# Designing a nanobody against a BON domain protein from Rosistilla

Target sequence: MITETFATQIDNEPLQIRVDSVIRQHPHLRGMGIRPHAEGQNVVLSGTVRSYFIKQMAQEAVRSVPGADRVDNQIEVHW

Starting nanobody, numbered sequentially along its chain: EVQLVESGGGVVQPGGSLRLSCVASRIAVRDHDMAWYRQTPGNQRDWLATIPKSGETEYADSVKGRFTVSRDNAKNTVYLQMNSLRPEDTALYYCRDLTTDYWGQGTLVTVSS

Here is the predicted structure of the unmutated complex.
């Protein structure tokens, strides 16, 4: 458990860039069509996934990003 | 497979100007969000500027008004125009393709009297 923390070490990087990177680099979330949108310290997650497990993983990944105070998970689940 | 090659770094006196170039391969810069970062030894990389494929450019407060990012789609190149340079701008400067998360290898800027 090491590499996730260095992505947050660019302290002046906009939240949008950081949350996009977390989703893009996550082995189970990349390529799933998940779209994070940062506004201030709030992140809205949108997209369609095939399992609640993926929806929950997306929320947890973004919640770990410093500066993401609220996560509004609007991802839809369609199997 | 994406390659980003920065150039234009060098030694310049305080108050001087430089223009950095980032030439891209295997992508079209017109379709990608591109950014510039810099790094001094022993420190983390700092974000400087973003030029999105659509929408307005964004700048870190430390460089706003002095640095300008632009792109030339015909040359597949992103530029960072740096004006009013200060000794604290001495760093290795990196281009990054935010869409694919690829980095260039950097070009060194030294601001010294």
């Amino acid at each position: 458990m090491i590499t996730e923390t260095f992505a947050t070490q660019i302290d002046n990087e906009p939240l949008q860039i950081r949350v996009d990177s977390v989703i893009r680099q996550h082995p189970h979330l990349r390529g799933m069509g998940i779209r994070p949108h940062a506004e201030g310290q709030n992140v809205v997650l949108s997209g369609t996934v095939r399992s609640y497990f993926i929806k929950q993983m997306a929320q947890e990944a973004v919640r770990s990003v410093p500066g993401a105070d609220r996560v509004d998970n609007q991802i839809e689940v369609h199997w | 497979e994406v390659q980003l090659v920065e150039s234009g770094g060098g030694v310049v006196q305080p108050g001087g100007s430089l223009r950095l170039s980032c030439v891209a391969s295997r992508i079209a810069v017109r379709d990608h969000d591109m950014a510039w970062y810099r790094q001094t030894p022993g420190n983390q990389r700092d974000w400087l500027a973003t030029i999105p494929k659509s929408g307005e450019t964004e700048y870190a407060d430390s460089v706003k008004g002095r640095f300008t990012v632009s792109r030339d789609n015909a040359k597949n190149t992103v530029y960072l125009q740096m004006n009013s340079l200060r000794p604290e701008d001495t760093a290795l400067y990196y281009c990054r393709d935010l869409t694919t998360d690829y980095w260039g290898q950097g070009t060194l800027v030294t601001v010294s009297s």

All structures here are predicted, and every verdict on binding comes from scoring their interfaces rather than from measurement.

## Step 1: L98→E and T99→W

Q: The best design so far, initially the starting nanobody, is the template. What happens when its CDR3 takes L98→E and T99→W?

A: The variant is far inferior by the score. In the template, L98 packs against target I17 and its backbone hydrogen-bonds to target R24, which T99 only grazes. The variant has no reliable pose, perhaps because charged glutamate is a poor partner for hydrophobic I17.

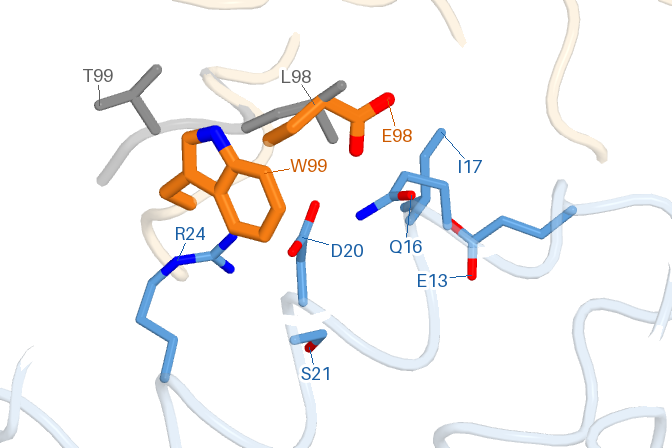
L98→E and T99→W on the earlier pose near target I17 and R24, with old side chains gray, new ones orange and target residues blue. In every panel, a dashed line is a polar contact in that particular model; only those that persist from model to model count as bonds in the text.

## Step 2: R96→A and L98→R

Q: How does CDR3 fare with R96→A and L98→R?

A: The score rates this pair inferior. R96 forms a salt bridge with target E13, although it also lies near the like-charged target R24. Alanine cannot make that bridge, and arginine replaces the leucine against target I17. Either change could explain why the placement becomes uncertain.

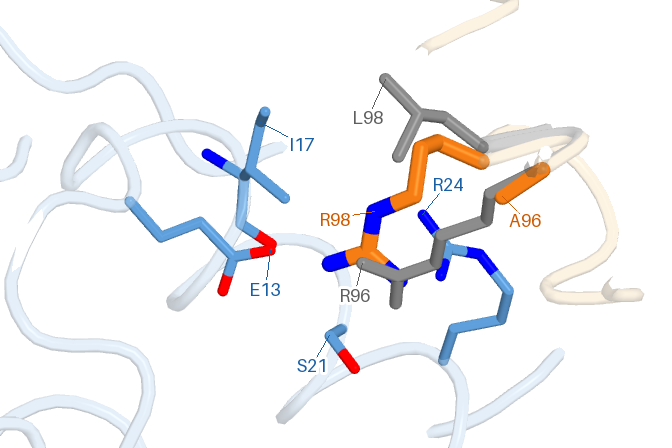
R96→A and L98→R on the earlier pose, with target E13, I17 and R24.

## Step 3: L98→H and T99→W

Q: What if T99→W accompanies L98→H?

A: By the score, the two designs are about level. The nanobody shifts: H98 hydrogen-bonds to target S21 instead of resting on I17, and W99 lies against target Q25, H26 and P27. Binder D33 gains a salt bridge to target R24, while binder Q44 and D101 lose hydrogen bonds. Gains and losses seem to cancel, and the template stays.

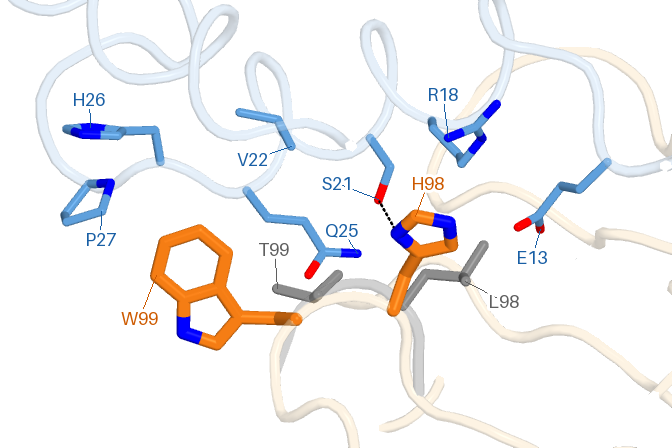
L98→H and T99→W with target S21, Q25, H26 and P27, the old binder laid onto the new pose.

## Step 4: L98→S and D101→Y

Q: What follows from L98→S and D101→Y in CDR3?

A: The result is far inferior by the score, with no dependable pose. Serine offers little hydrophobic surface to target I17. Tyrosine lacks the charge for D101's salt bridge to target R24 and may also disturb its hydrogen bond to target Q25. The two effects cannot be separated.

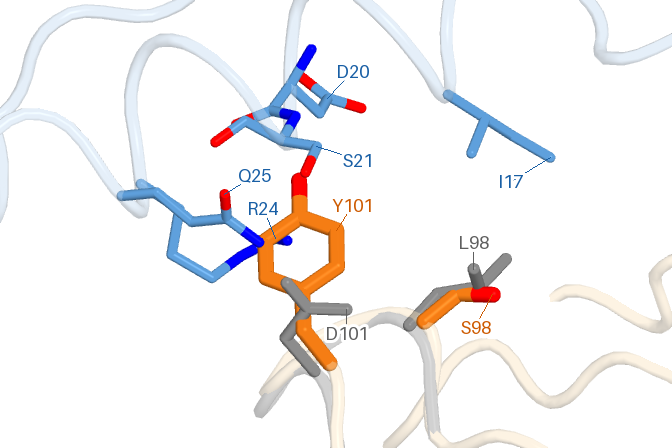
L98→S and D101→Y on the earlier pose, with target I17, R24 and Q25.

## Step 5: P52→W and T99→N

Q: How does P52→W in CDR2 combine with T99→N in CDR3?

A: This design is superior by the score and becomes the template. P52 makes no lasting contact, whereas W52 packs against Q16 and I17 on the target helix, which a broad aromatic ring is well suited to cover. N99 adds a backbone hydrogen bond to target R24, while binder Q44 loses its bond to target I10. Both substitutions may contribute.

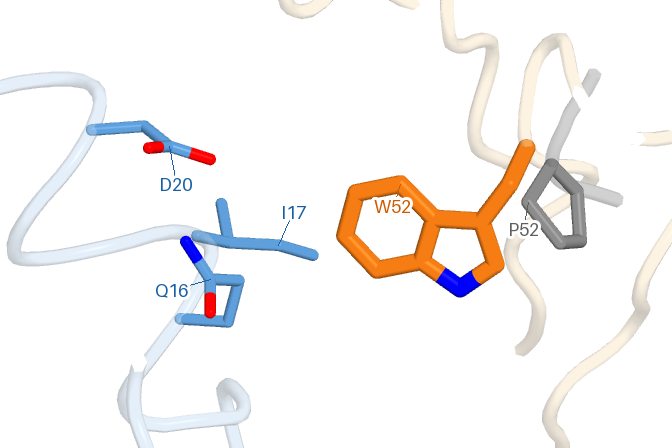
P52→W beside target Q16, I17 and D20.

## Step 6: R30→S and W52→P

Q: What do R30→S in CDR1 and W52→P in CDR2 do together?

A: They leave the design inferior by the score. Position 30 has no regular contact with either side chain, while proline gives up the packing on target Q16 and I17. That points to the tryptophan as useful, although an indirect effect of S30 remains possible.

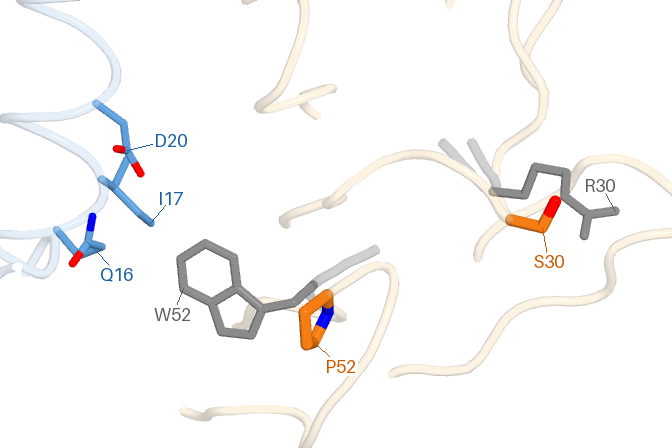
R30→S and W52→P, with target Q16 and I17.

## Step 7: R96→H and L98→F

Q: Can CDR3 take the rings of R96→H and L98→F?

A: The score marks the variant as far inferior, and its pose is unresolved. Histidine is shorter than arginine and mostly neutral, so it probably cannot maintain the salt bridge to target E13. Phenylalanine is hydrophobic, but may not fit target I17 as leucine does.

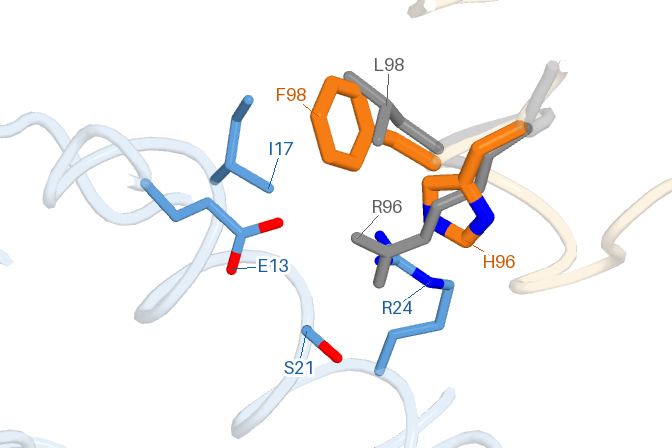
R96→H and L98→F on the earlier pose, with target E13 and I17.

## Step 8: L98→R and T100→S

Q: With R96 in place, what comes of L98→R and T100→S?

A: The pair proves inferior by the score. The nanobody moves, and R98 leaves target I17 to form a salt bridge with E13 and a hydrogen bond with S21. Binder W52 slides from target Q16 toward D20 and S21, and position 100 loses its faint contact with target R24. The new polar bonds apparently do not repay the lost packing.

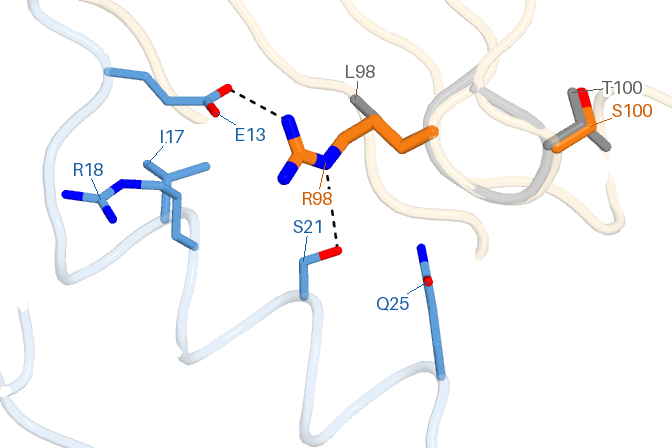
L98→R and T100→S with target E13, I17 and S21, the old binder laid onto the new pose.

## Step 9: W52→A and L98→F

Q: What is the effect of W52→A in CDR2 with L98→F in CDR3?

A: By the score it is far inferior, and no trustworthy pose emerges. Both original side chains press on target I17, with W52 also covering Q16. Alanine is probably too small to reach them, and phenylalanine changes the shape of the other contact.

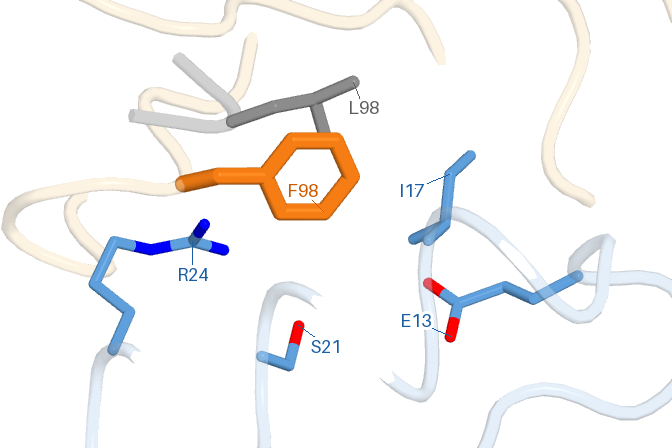
L98→F with target I17, S21 and R24.

## Step 10: L98→D and N99→Y

Q: How do L98→D and N99→Y compare with the template?

A: They are far inferior by the score, leaving the placement in doubt. Both original residues hydrogen-bond to target R24 through their backbones, which a reshaped loop could disrupt. Aspartate also puts a charge where leucine meets target I17, a likely penalty.

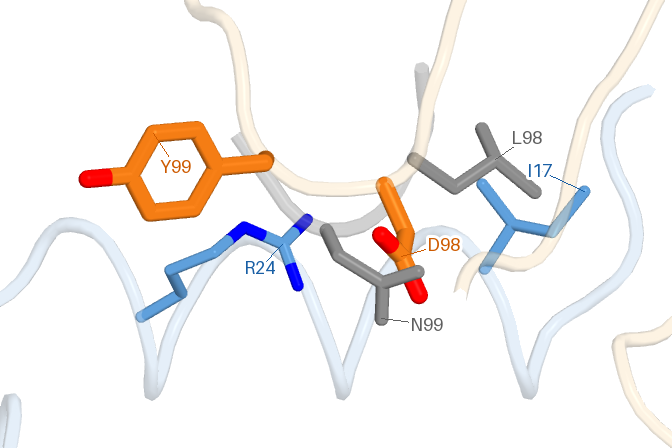
L98→D and N99→Y on the earlier pose, with target I17 and R24.

## Step 11: E56→S and D101→N

Q: What happens when E56→S in CDR2 and D101→N in CDR3 remove two negative charges?

A: The score finds the variant superior, so both are carried forward. Position 56 makes no consistent contact before or after. N101 gives up the salt bridge to target R24 and only brushes Q25, and N99 loses its backbone bond. Binder D33 now pairs with R24, despite the nearby acidic target D20, and binder R96 no longer sits close to R24. This rearrangement of charges may account for the gain.

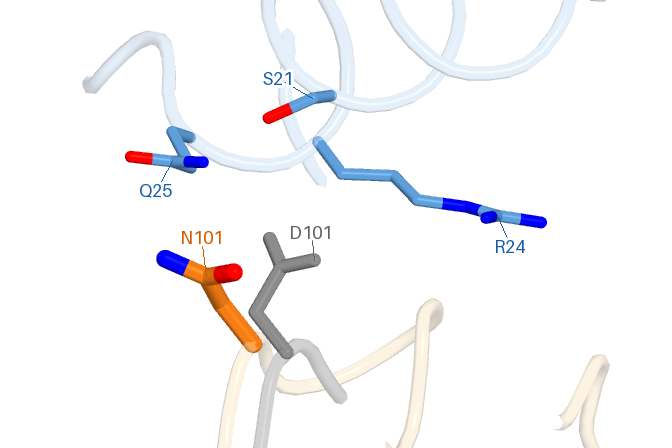
D101→N near target R24 and Q25.

## Step 12: N99→T and N101→D

Q: What if N99→T and N101→D restore the starting CDR3?

A: The design comes out inferior by the score. Position 99 skims target R24 either way. D101 hydrogen-bonds to and packs against target Q25, without regaining its salt bridge, and binder W47 adds packing on target E13. These added contacts do not explain the decline.

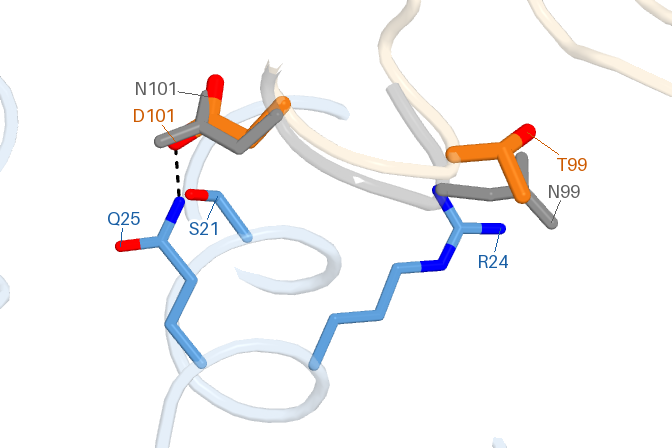
N99→T and N101→D near target R24 and Q25.

## Step 13: W52→F and L98→R

Q: How does the template respond to W52→F in CDR2 and L98→R in CDR3?

A: The variant is far inferior by the score and cannot be placed with confidence. Phenylalanine offers target Q16 and I17 a smaller ring, while arginine brings charge to leucine's hydrophobic site. Weakening both contacts with I17 is a plausible cause.

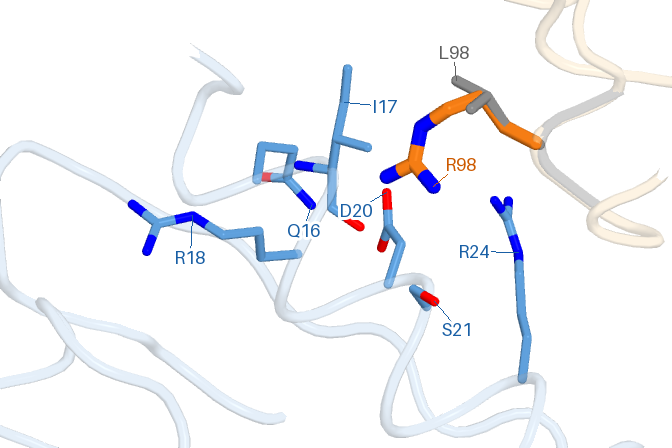
L98→R on the earlier pose, with target Q16, I17 and R24.

## Step 14: T50→I and T100→D

Q: What do T50→I in CDR2 and T100→D in CDR3 bring?

A: The outcome is superior by the score, and this becomes the template. T50 hardly reaches target I17, but the larger, nonpolar I50 packs against it. Position 100 remains without a stable contact. Binder W47 and N101 also gain packing on target E13 and Q25, respectively. Fuller coverage of I17 is a likely reason, though neither substitution is tested alone.

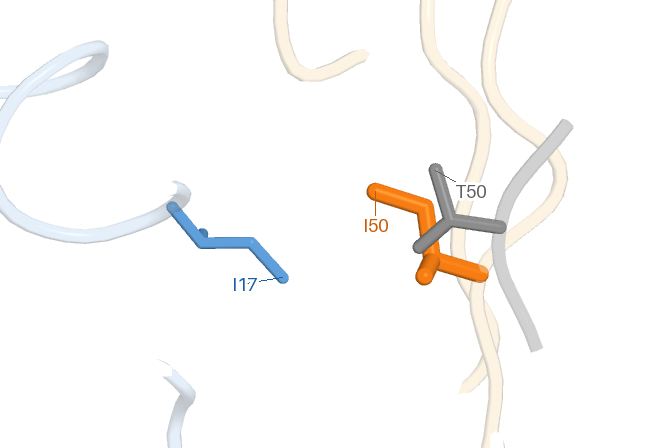
T50→I beside target I17.

## Step 15: I50→V and K53→S

Q: How does CDR2 fare with the smaller side chains of I50→V and K53→S?

A: Superior by the score, this variant takes over as the template. Valine keeps the packing on target I17 with one carbon fewer, and neither K53 nor S53 holds a contact. The contacts alone do not account for the improvement.

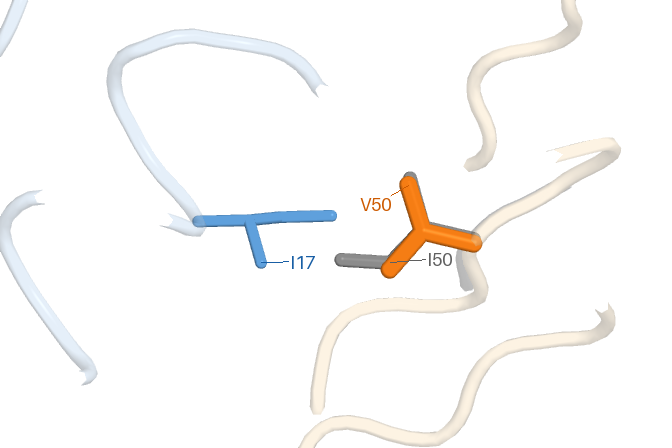
I50→V beside target I17.

## Step 16: E58→R and R96→Y

Q: What results from E58→R in CDR2 and R96→Y in CDR3?

A: The score puts the pair far below the template, with no credible pose. E58 only grazes target P14, whereas R96 supplies the salt bridge to target E13. Uncharged tyrosine cannot replace it, which seems the likelier cause, although the charge reversal at 58 may matter too.

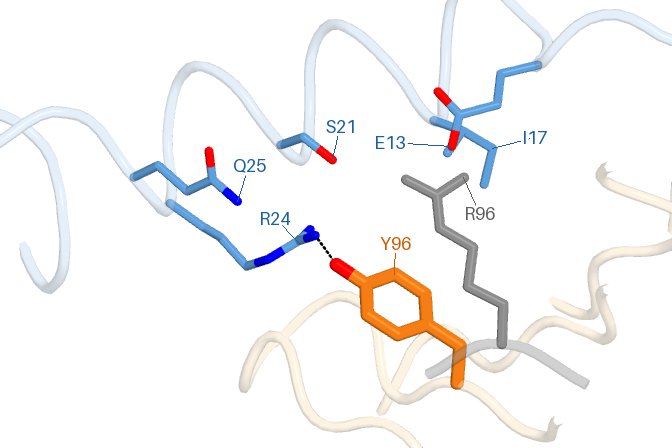
R96→Y with target E13, I17 and R24.

## What the predictions favor

The best design comes from step 15. It carries T50→V, P52→W, K53→S, E56→S, T99→N, T100→D and D101→N. By the score it is far superior to the start, and its interface is predicted with confidence.

Final sequence: EVQLVESGGGVVQPGGSLRLSCVASRIAVRDHDMAWYRQTPGNQRDWLAVIWSSGSTEYADSVKGRFTVSRDNAKNTVYLQMNSLRPEDTALYYCRDLNDNYWGQGTLVTVSS

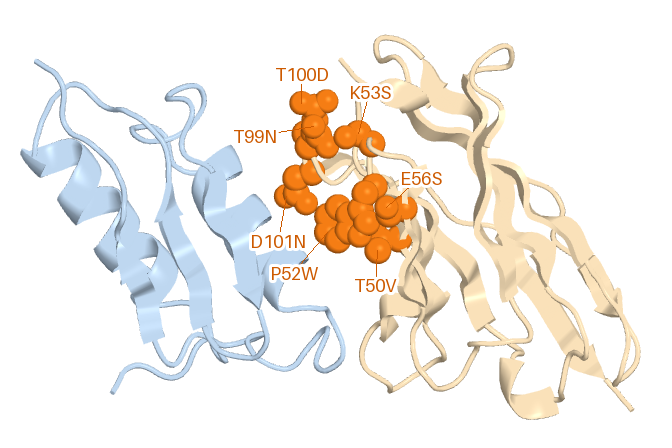
The final complex, with the target pale blue, the binder pale orange and side chains that differ from the start as orange spheres.

On the target helix, the predictions favor hydrophobic cover for I17 from binder W47, V50, W52 and L98. That means a small branched side chain at 50, a large aromatic at 52 that also reaches target Q16, and leucine at 98. Further along, acidic binder D33 pairs with target R24, and neutral, polar N101 hydrogen-bonds to target Q25.

On the target loop, they favor arginine at binder position 96 opposite E13, which also accepts a hydrogen bond from binder Y37. The framework supplies the rest: Y37 and W103 pack against target I10, W47 lies along target N12 to P14, and Q44 hydrogen-bonds to the backbone of target T8.

Although every substitution is tested in a pair, the pattern argues against replacing R96, shrinking W52 or putting a charge at 98. The predictions give no support for trading the packing around target I17 for extra polar bonds.